The target is a treble clef zinc finger domain-containing protein from Eubacteriales.

Target sequence: MNNSLAEVHPELITEWSEKNLPLTPDDITFGSNKKVWWKGTCGHEWQTSVKARSNGEKCPISAIMDCRKARMHLSFCAKN

Starting nanobody, numbered sequentially along the chain: QVQLVESGGGLVQTGDSLRLSCAASGRTSSIYVMGWFRQAPGKERELVAAILELINAIYYADFAKGRFTISRDNAKNMLYLRMSSLKPEDTAVYYCAADTSIRYSLREEKFNYWGQGTQVTVSS

Co-folded model of the target and the binder:
Amino acid sequence: MNNSLAEVHPELITEWSEKNLPLTPDDITFGSNKKVWWKGTCGHEWQTSVKARSNGEKCPISAIMDCRKARMHLSFCAKN
Amino acid sequence: QVQLVESGGGLVQTGDSLRLSCAASGRTSSIYVMGWFRQAPGKERELVAAILELINAIYYADFAKGRFTISRDNAKNMLYLRMSSLKPEDTAVYYCAADTSIRYSLREEKFNYWGQGTQVTVSS
């Protein structure tokens, strides 16, 4: 797919949650308003649109607070 | 480049289990997705299961869930498919496939390396 998330932002591929499968980063444009699951290095999963993540929006504060179940450093959940 | 060689196919009975193996060699560090496809006579080739390397995730087609298990041994560069509760409709040639294109897709046309295939035949 032209202008797919995988093509334009290959660095975001590692944050793609398996909850999205079979939808993959190559099946969606980087500017899509479709909300998808993201997974930070702490194991915490959260939803936001592909467009918002492509534009560099970081985890919402509520997503950071939900990271408590993974008991990881909060910086891992917020570095997006 | 990457070379893939399947083994472990054969003739089995309904209800049996079988483990397929895929030996990967060459530039295996460039593999982003590995998976198994199958093609029954007169049908289009279909995805069975895949491992997505960068996110360490596994996908199963609906017909495979609960019966098939994909796994990988990185030290040996081996991909496995353990098939249990086999049925006659599982009769097909099973292919190992890899994607090195960084497109990170599960679509058949995005897999650029393929093994020769191994026949699995399940009798009633």

All structures and changes in binding described here come from a computational model that assesses predicted interfaces, and none is measured.

The first mutant combines Y104W and L106W in the binder's CDR3, and it underperforms the starting design in silico. Originally, Y104 rests against target I13 and hydrogen-bonds through its backbone to target T24, while L106 lies against target P22 and T24. The mutant has no reliably predicted pose, perhaps because at least one tryptophan is too bulky for its site. The starting design remains the template, the best design so far and the parent of the next mutant.

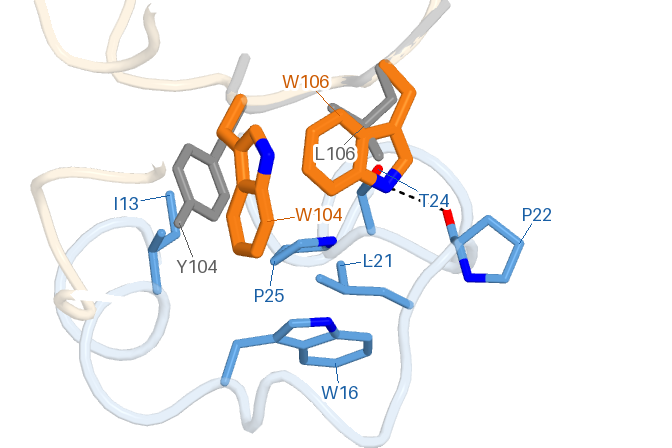
Y104W and L106W beside target I13, W16, L21, P22, T24 and P25, with old side chains in gray, new ones in orange and target residues in blue. Each close-up shows one of several predicted models, with close polar atoms joined by dashes; the text counts only contacts that most of the models share.

The replacement E53R, in CDR2, leaves predicted affinity about the same. Neither glutamate nor arginine makes a stable contact with the target, which may explain why reversing the charge matters so little. The template is unchanged.

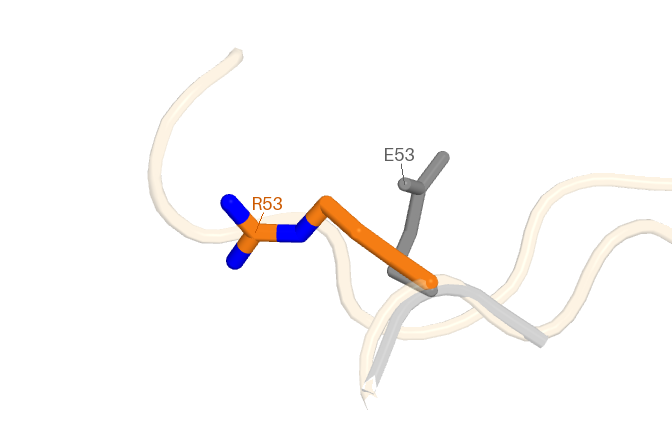
E53R, with no target residue near enough to be shown.

With I58Y, also in CDR2, the binder performs on a par with the template in silico. Isoleucine only grazes target E18, and tyrosine grazes E18 and L21. The larger ring apparently finds little surface to bury, and it is not retained.

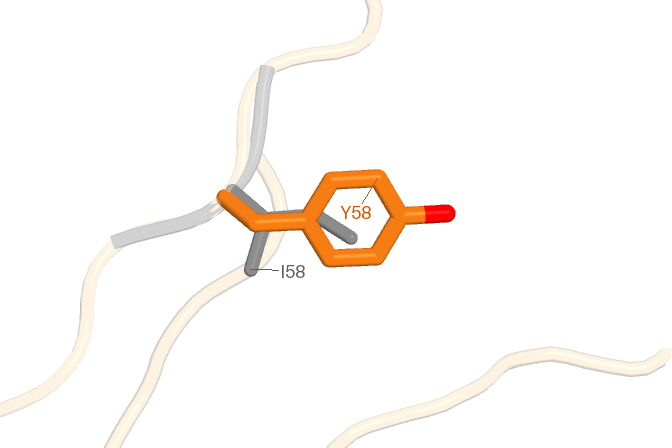
I58Y, with no target residue within drawing distance.

Pairing I58T with F111M in CDR3 gives a mutant about as likely to bind as the template, by the model. T58 brushes target E18 and L21, and binder position 111 has no lasting contact before or after. Elsewhere, binder K110 gains a salt bridge to target D26, while binder R103 loses its hydrogen bond to the backbone of target M1. These changes may offset each other, and neither replacement is kept.

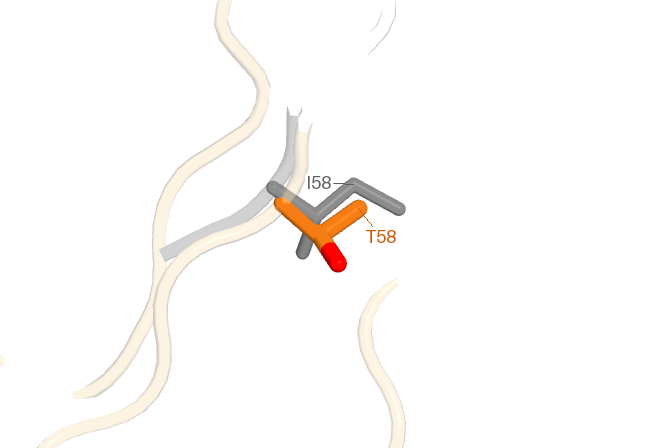
I58T, shown without target residues because none is close enough.

When S105D and K110Y are made together in CDR3, predicted affinity decreases. In the template, S105 lightly touches target T24, D26 and D27, and K110 lightly touches target M1 and D26. The mutant cannot be placed with confidence. Adding a negative charge and removing a positive one beside the target's aspartates is plausibly unfavorable, although the two effects cannot be separated.

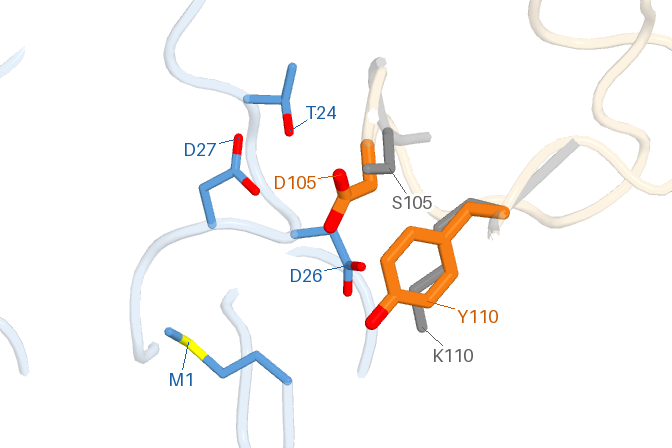
S105D and K110Y laid onto the template's pose, near target M1, T24, D26 and D27.

The CDR2 mutant carrying I55M and Y59R is less likely to bind, by the model. Binder I55 normally sits against T14 in a target helix, and binder Y59 covers L21 and P22 in a target loop. No dependable pose emerges for the mutant. Flexible methionine may fit less snugly than isoleucine, or charged arginine may suit the nonpolar loop residues less well than an aromatic ring does.

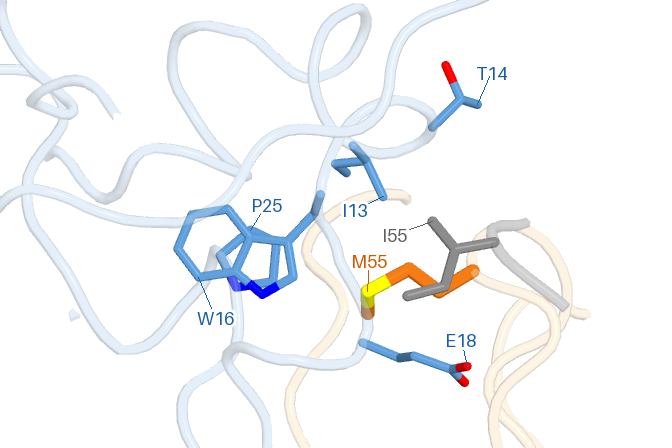
I55M beside target I13, T14, W16, E18 and P25.

Combining L52V with E53R in CDR2 increases predicted affinity by a large margin. L52 packs against target L21, whereas the shorter valine hardly reaches it, and R53 again has no stable contact. The gains appear in the binder's CDR3: R103 now lies against target A6, and Y104 packs against target T24 and hydrogen-bonds to the backbone of target I13. Binder L106 gives up its packing with T24, and binder R107 its salt bridge to target D26.

Since E53R alone is neutral, the gain probably depends on L52V, either by itself or together with the arginine. A smaller side chain may let CDR3 settle more favorably on the target. This mutant becomes the template.

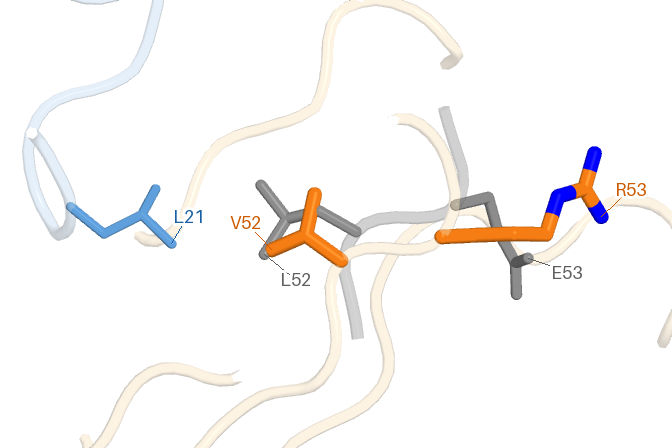
L52V and E53R, with target L21.

On the new template, I58Y makes no appreciable difference to predicted affinity. A glancing contact with target E18 becomes a hydrogen bond from the backbone of Y58. That bond does not use the tyrosine ring and seems to add little overall, so I58 stays.

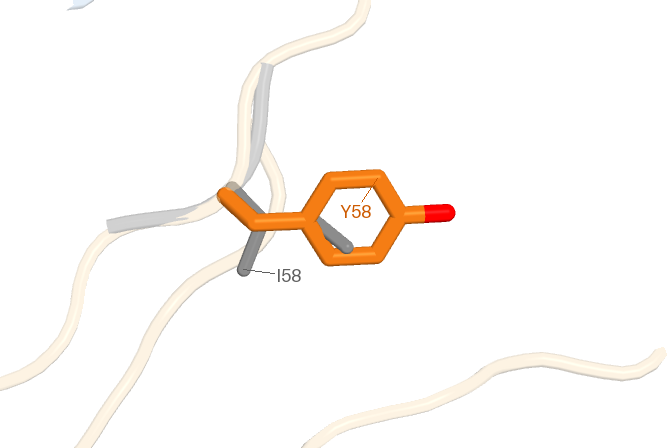
I58Y, with no target residue close enough to appear.

The CDR3 replacement I102L underperforms the template in silico. Either isomer only skims target I13, but in the mutant binder L54 no longer packs against that residue. The shape of isoleucine, branched next to the backbone, may therefore help to position other binder residues around I13.

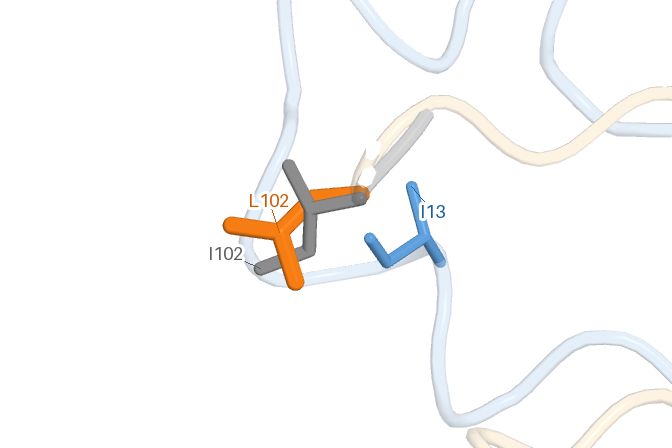
I102L next to target I13.

With I55V in CDR2, predicted affinity decreases sharply. In the template, I55 lies against target T14 and W16, while the valine mutant has no trustworthy pose. Valine is just one carbon smaller, so the result suggests that this patch needs the full reach of isoleucine as well as its hydrophobicity.

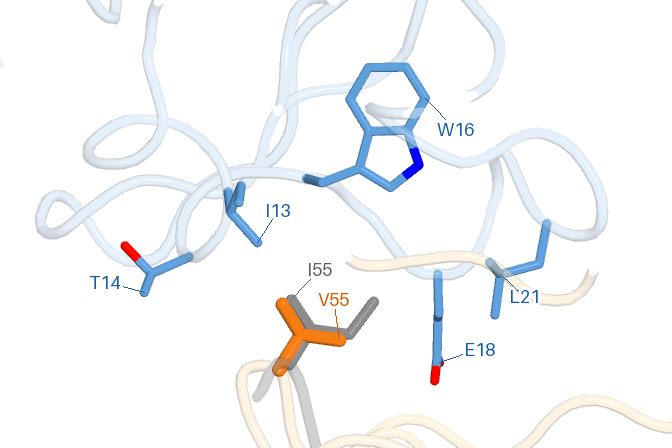
I55V with target I13, T14, W16, E18 and L21.

A mutant with L54I in CDR2 and Y104F in CDR3 is less likely to bind than the template, by the model. I54 keeps the packing against target I13 and extends it to T14. F104 still covers target I13, T24 and P25, but it lacks the hydroxyl that bonds to the I13 backbone, and its own backbone hydrogen bond to T24 also disappears. These polar losses are a likely cause, although L54I may contribute.

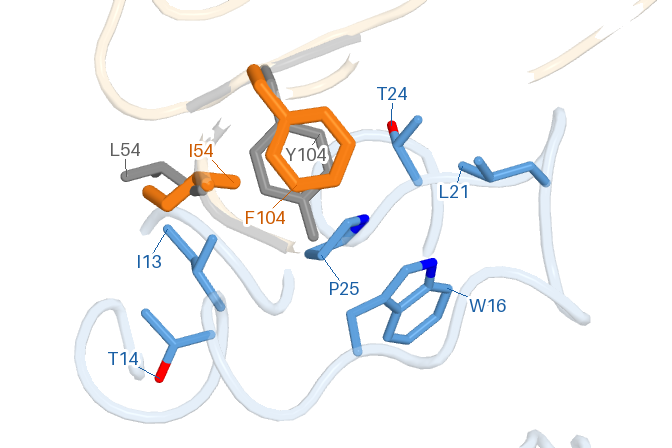
Y104F and L54I among target I13, T14, W16, L21, T24 and P25.

Together, the CDR3 replacements Y104Q and S105A greatly underperform the template in silico. Glutamine loses the packing and hydrogen bonds of tyrosine, keeping only faint contact with target I13 and T24. Binder position 105 stays peripheral, brushing target T24 and D26 instead of T24 and D27. Binder L106 trades target L21 for T24, and binder R107 regains its salt bridge to D26. The shift apparently cannot make up for the missing tyrosine, though a cost from S105A is not excluded.

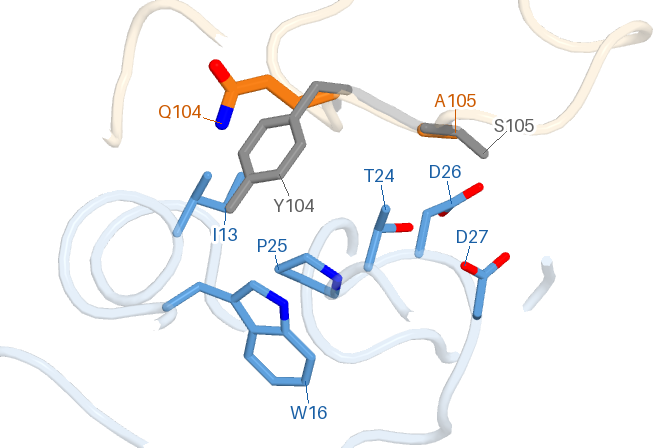
Y104Q and S105A near target I13, W16, T24, P25, D26 and D27.

I102A makes the nanobody far less likely to bind, by the model. Binder I102 has only marginal contact with target I13, and the alanine mutant yields no reliable pose, so direct contacts do not explain so large a loss. Taken with I102L, the result suggests that both the bulk and the shape of this side chain support the binding loops.

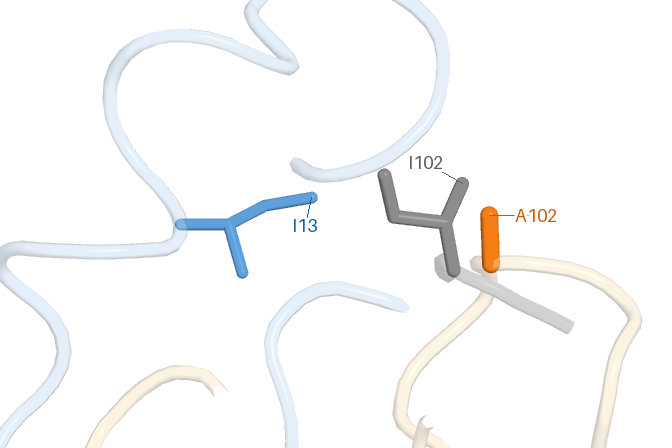
I102A next to target I13.

The replacement D99L, near the start of CDR3, outperforms the template in silico. Neither aspartate nor leucine has a persistent contact with the target, but binder K110 gains a salt bridge to target D26. Removing a negative charge may free the lysine or adjust the loop. The same bridge appears without net benefit in the I58T and F111M mutant, so it may be only part of the explanation. D99L joins L52V and E53R in the template.

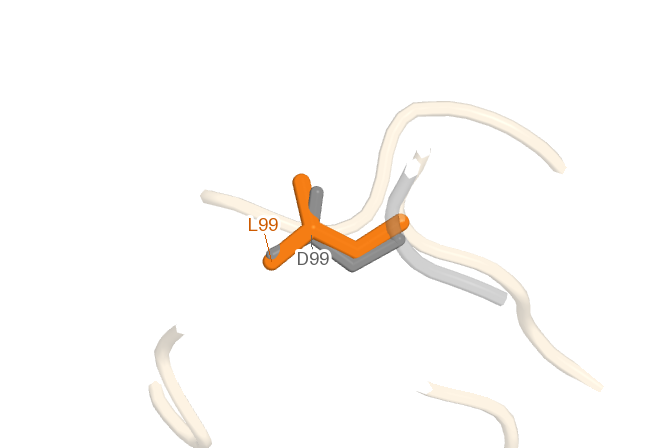
D99L, with no target residue near enough to be drawn.

Predicted affinity decreases steeply with L106A in CDR3. The leucine lies against target L21 and P22, and without it the model cannot settle on a pose. A methyl group is probably too small to cover this nonpolar stretch of loop.

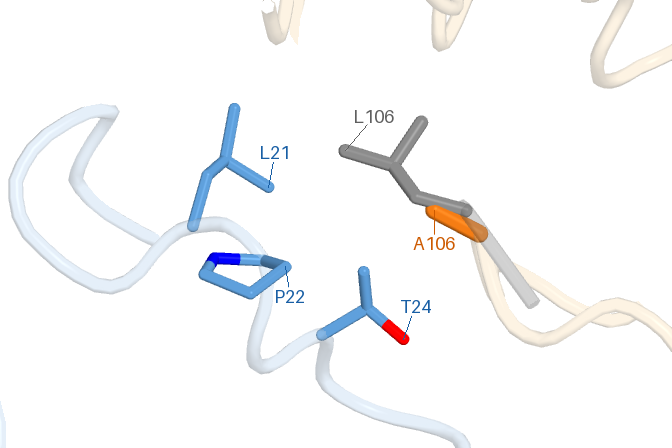
L106A beside target L21, P22 and T24.

R103K, which preserves a positive charge in CDR3, underperforms in silico. The arginine hydrogen-bonds to target S4 and the backbone of target M1, packs against target A6, E7 and D26, and forms a salt bridge with D26. Lysine retains only the packing with A6. Charge alone seems insufficient, presumably because the broad guanidinium group can bridge partners that a single amine cannot.

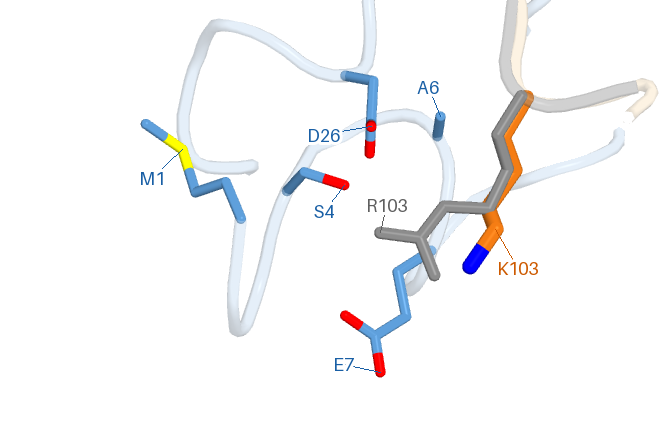
R103K among target M1, S4, A6, E7 and D26.

By the model, the Y104M mutant is much less likely to bind. Methionine preserves the packing against target I13, W16, T24 and P25, along with the backbone hydrogen bond to T24. It cannot reproduce the hydroxyl's bond to the I13 backbone, and binder R103 also loses its hydrogen bond to target S4. Touching the same residues with a flexible nonpolar chain appears to be a poor substitute for a rigid ring with a polar tip.

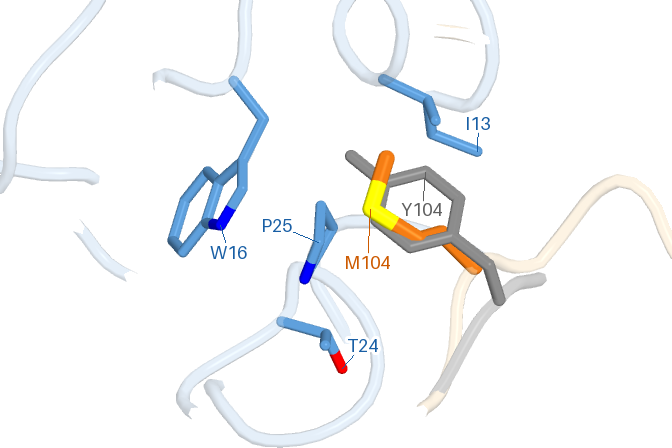
Y104M with target I13, W16, T24 and P25.

When Y59L in CDR2 accompanies Y104T in CDR3, predicted affinity decreases greatly. The mutant lacks both the ring that covers target L21 and P22 and the ring that sits among target I13, W16, T24 and P25, and its pose is uncertain. Smaller side chains probably leave these surfaces poorly covered, but the loss cannot be assigned to either replacement alone.

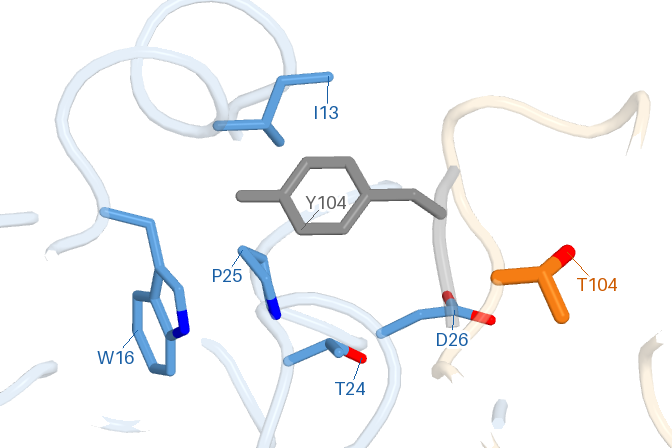
Y104T laid onto the template's pose, near target I13, W16, T24, P25 and D26.

Y104K underperforms the template by a wide margin in silico. No credible pose is predicted, so the contacts of lysine are unknown. In the place of tyrosine it would bring a charge near the largely nonpolar target residues I13, W16 and P25, which is likely to compound the loss of the ring and its hydroxyl.

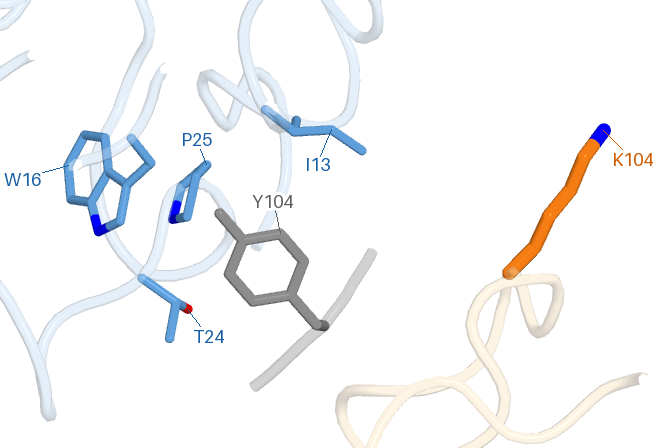
Y104K laid onto the template's pose, near target I13, W16, T24 and P25.

The best design overall carries L52V, E53R and D99L. It far outperforms the starting nanobody in silico, and its interface is predicted with confidence.

Final sequence: QVQLVESGGGLVQTGDSLRLSCAASGRTSSIYVMGWFRQAPGKERELVAAIVRLINAIYYADFAKGRFTISRDNAKNMLYLRMSSLKPEDTAVYYCAALTSIRYSLREEKFNYWGQGTQVTVSS

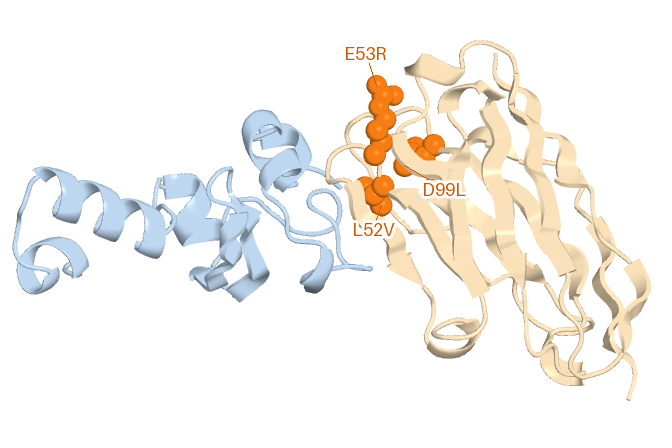
The whole final complex, with the target in pale blue, the binder in pale orange and the side chains that differ from the start as orange spheres.

Against this target, the predictions favor a binder that covers the surface from target I13 to P25 with closely fitted hydrophobic side chains and meets target D26 with positive charge. In CDR3, they favor tyrosine at 104, whose ring packs among target I13, W16, T24 and P25 while its hydroxyl bonds to the I13 backbone. They also favor arginine at 103 for the target's N-terminal residues and D26, and leucine at 106 for target L21 and P22, with binder K110 adding a salt bridge to D26. In CDR2, the modelled interface rests on nonpolar L54, I55 and A57, against target I13, T14, W16 and E18, and on aromatic Y59, against target L21 and P22.

The predicted gains come from positions with little or no direct contact in the final design: valine at 52, in the company of arginine at 53, and leucine at 99. Binder position 58 tolerates tyrosine or threonine without benefit, whereas the similarly peripheral I102 is best left alone. The predictions argue against shortening binder I55 or L106, exchanging R103 for lysine, or replacing Y104, even with another aromatic residue. More tentatively, they disfavor making the binder more negative beside target D26 and D27.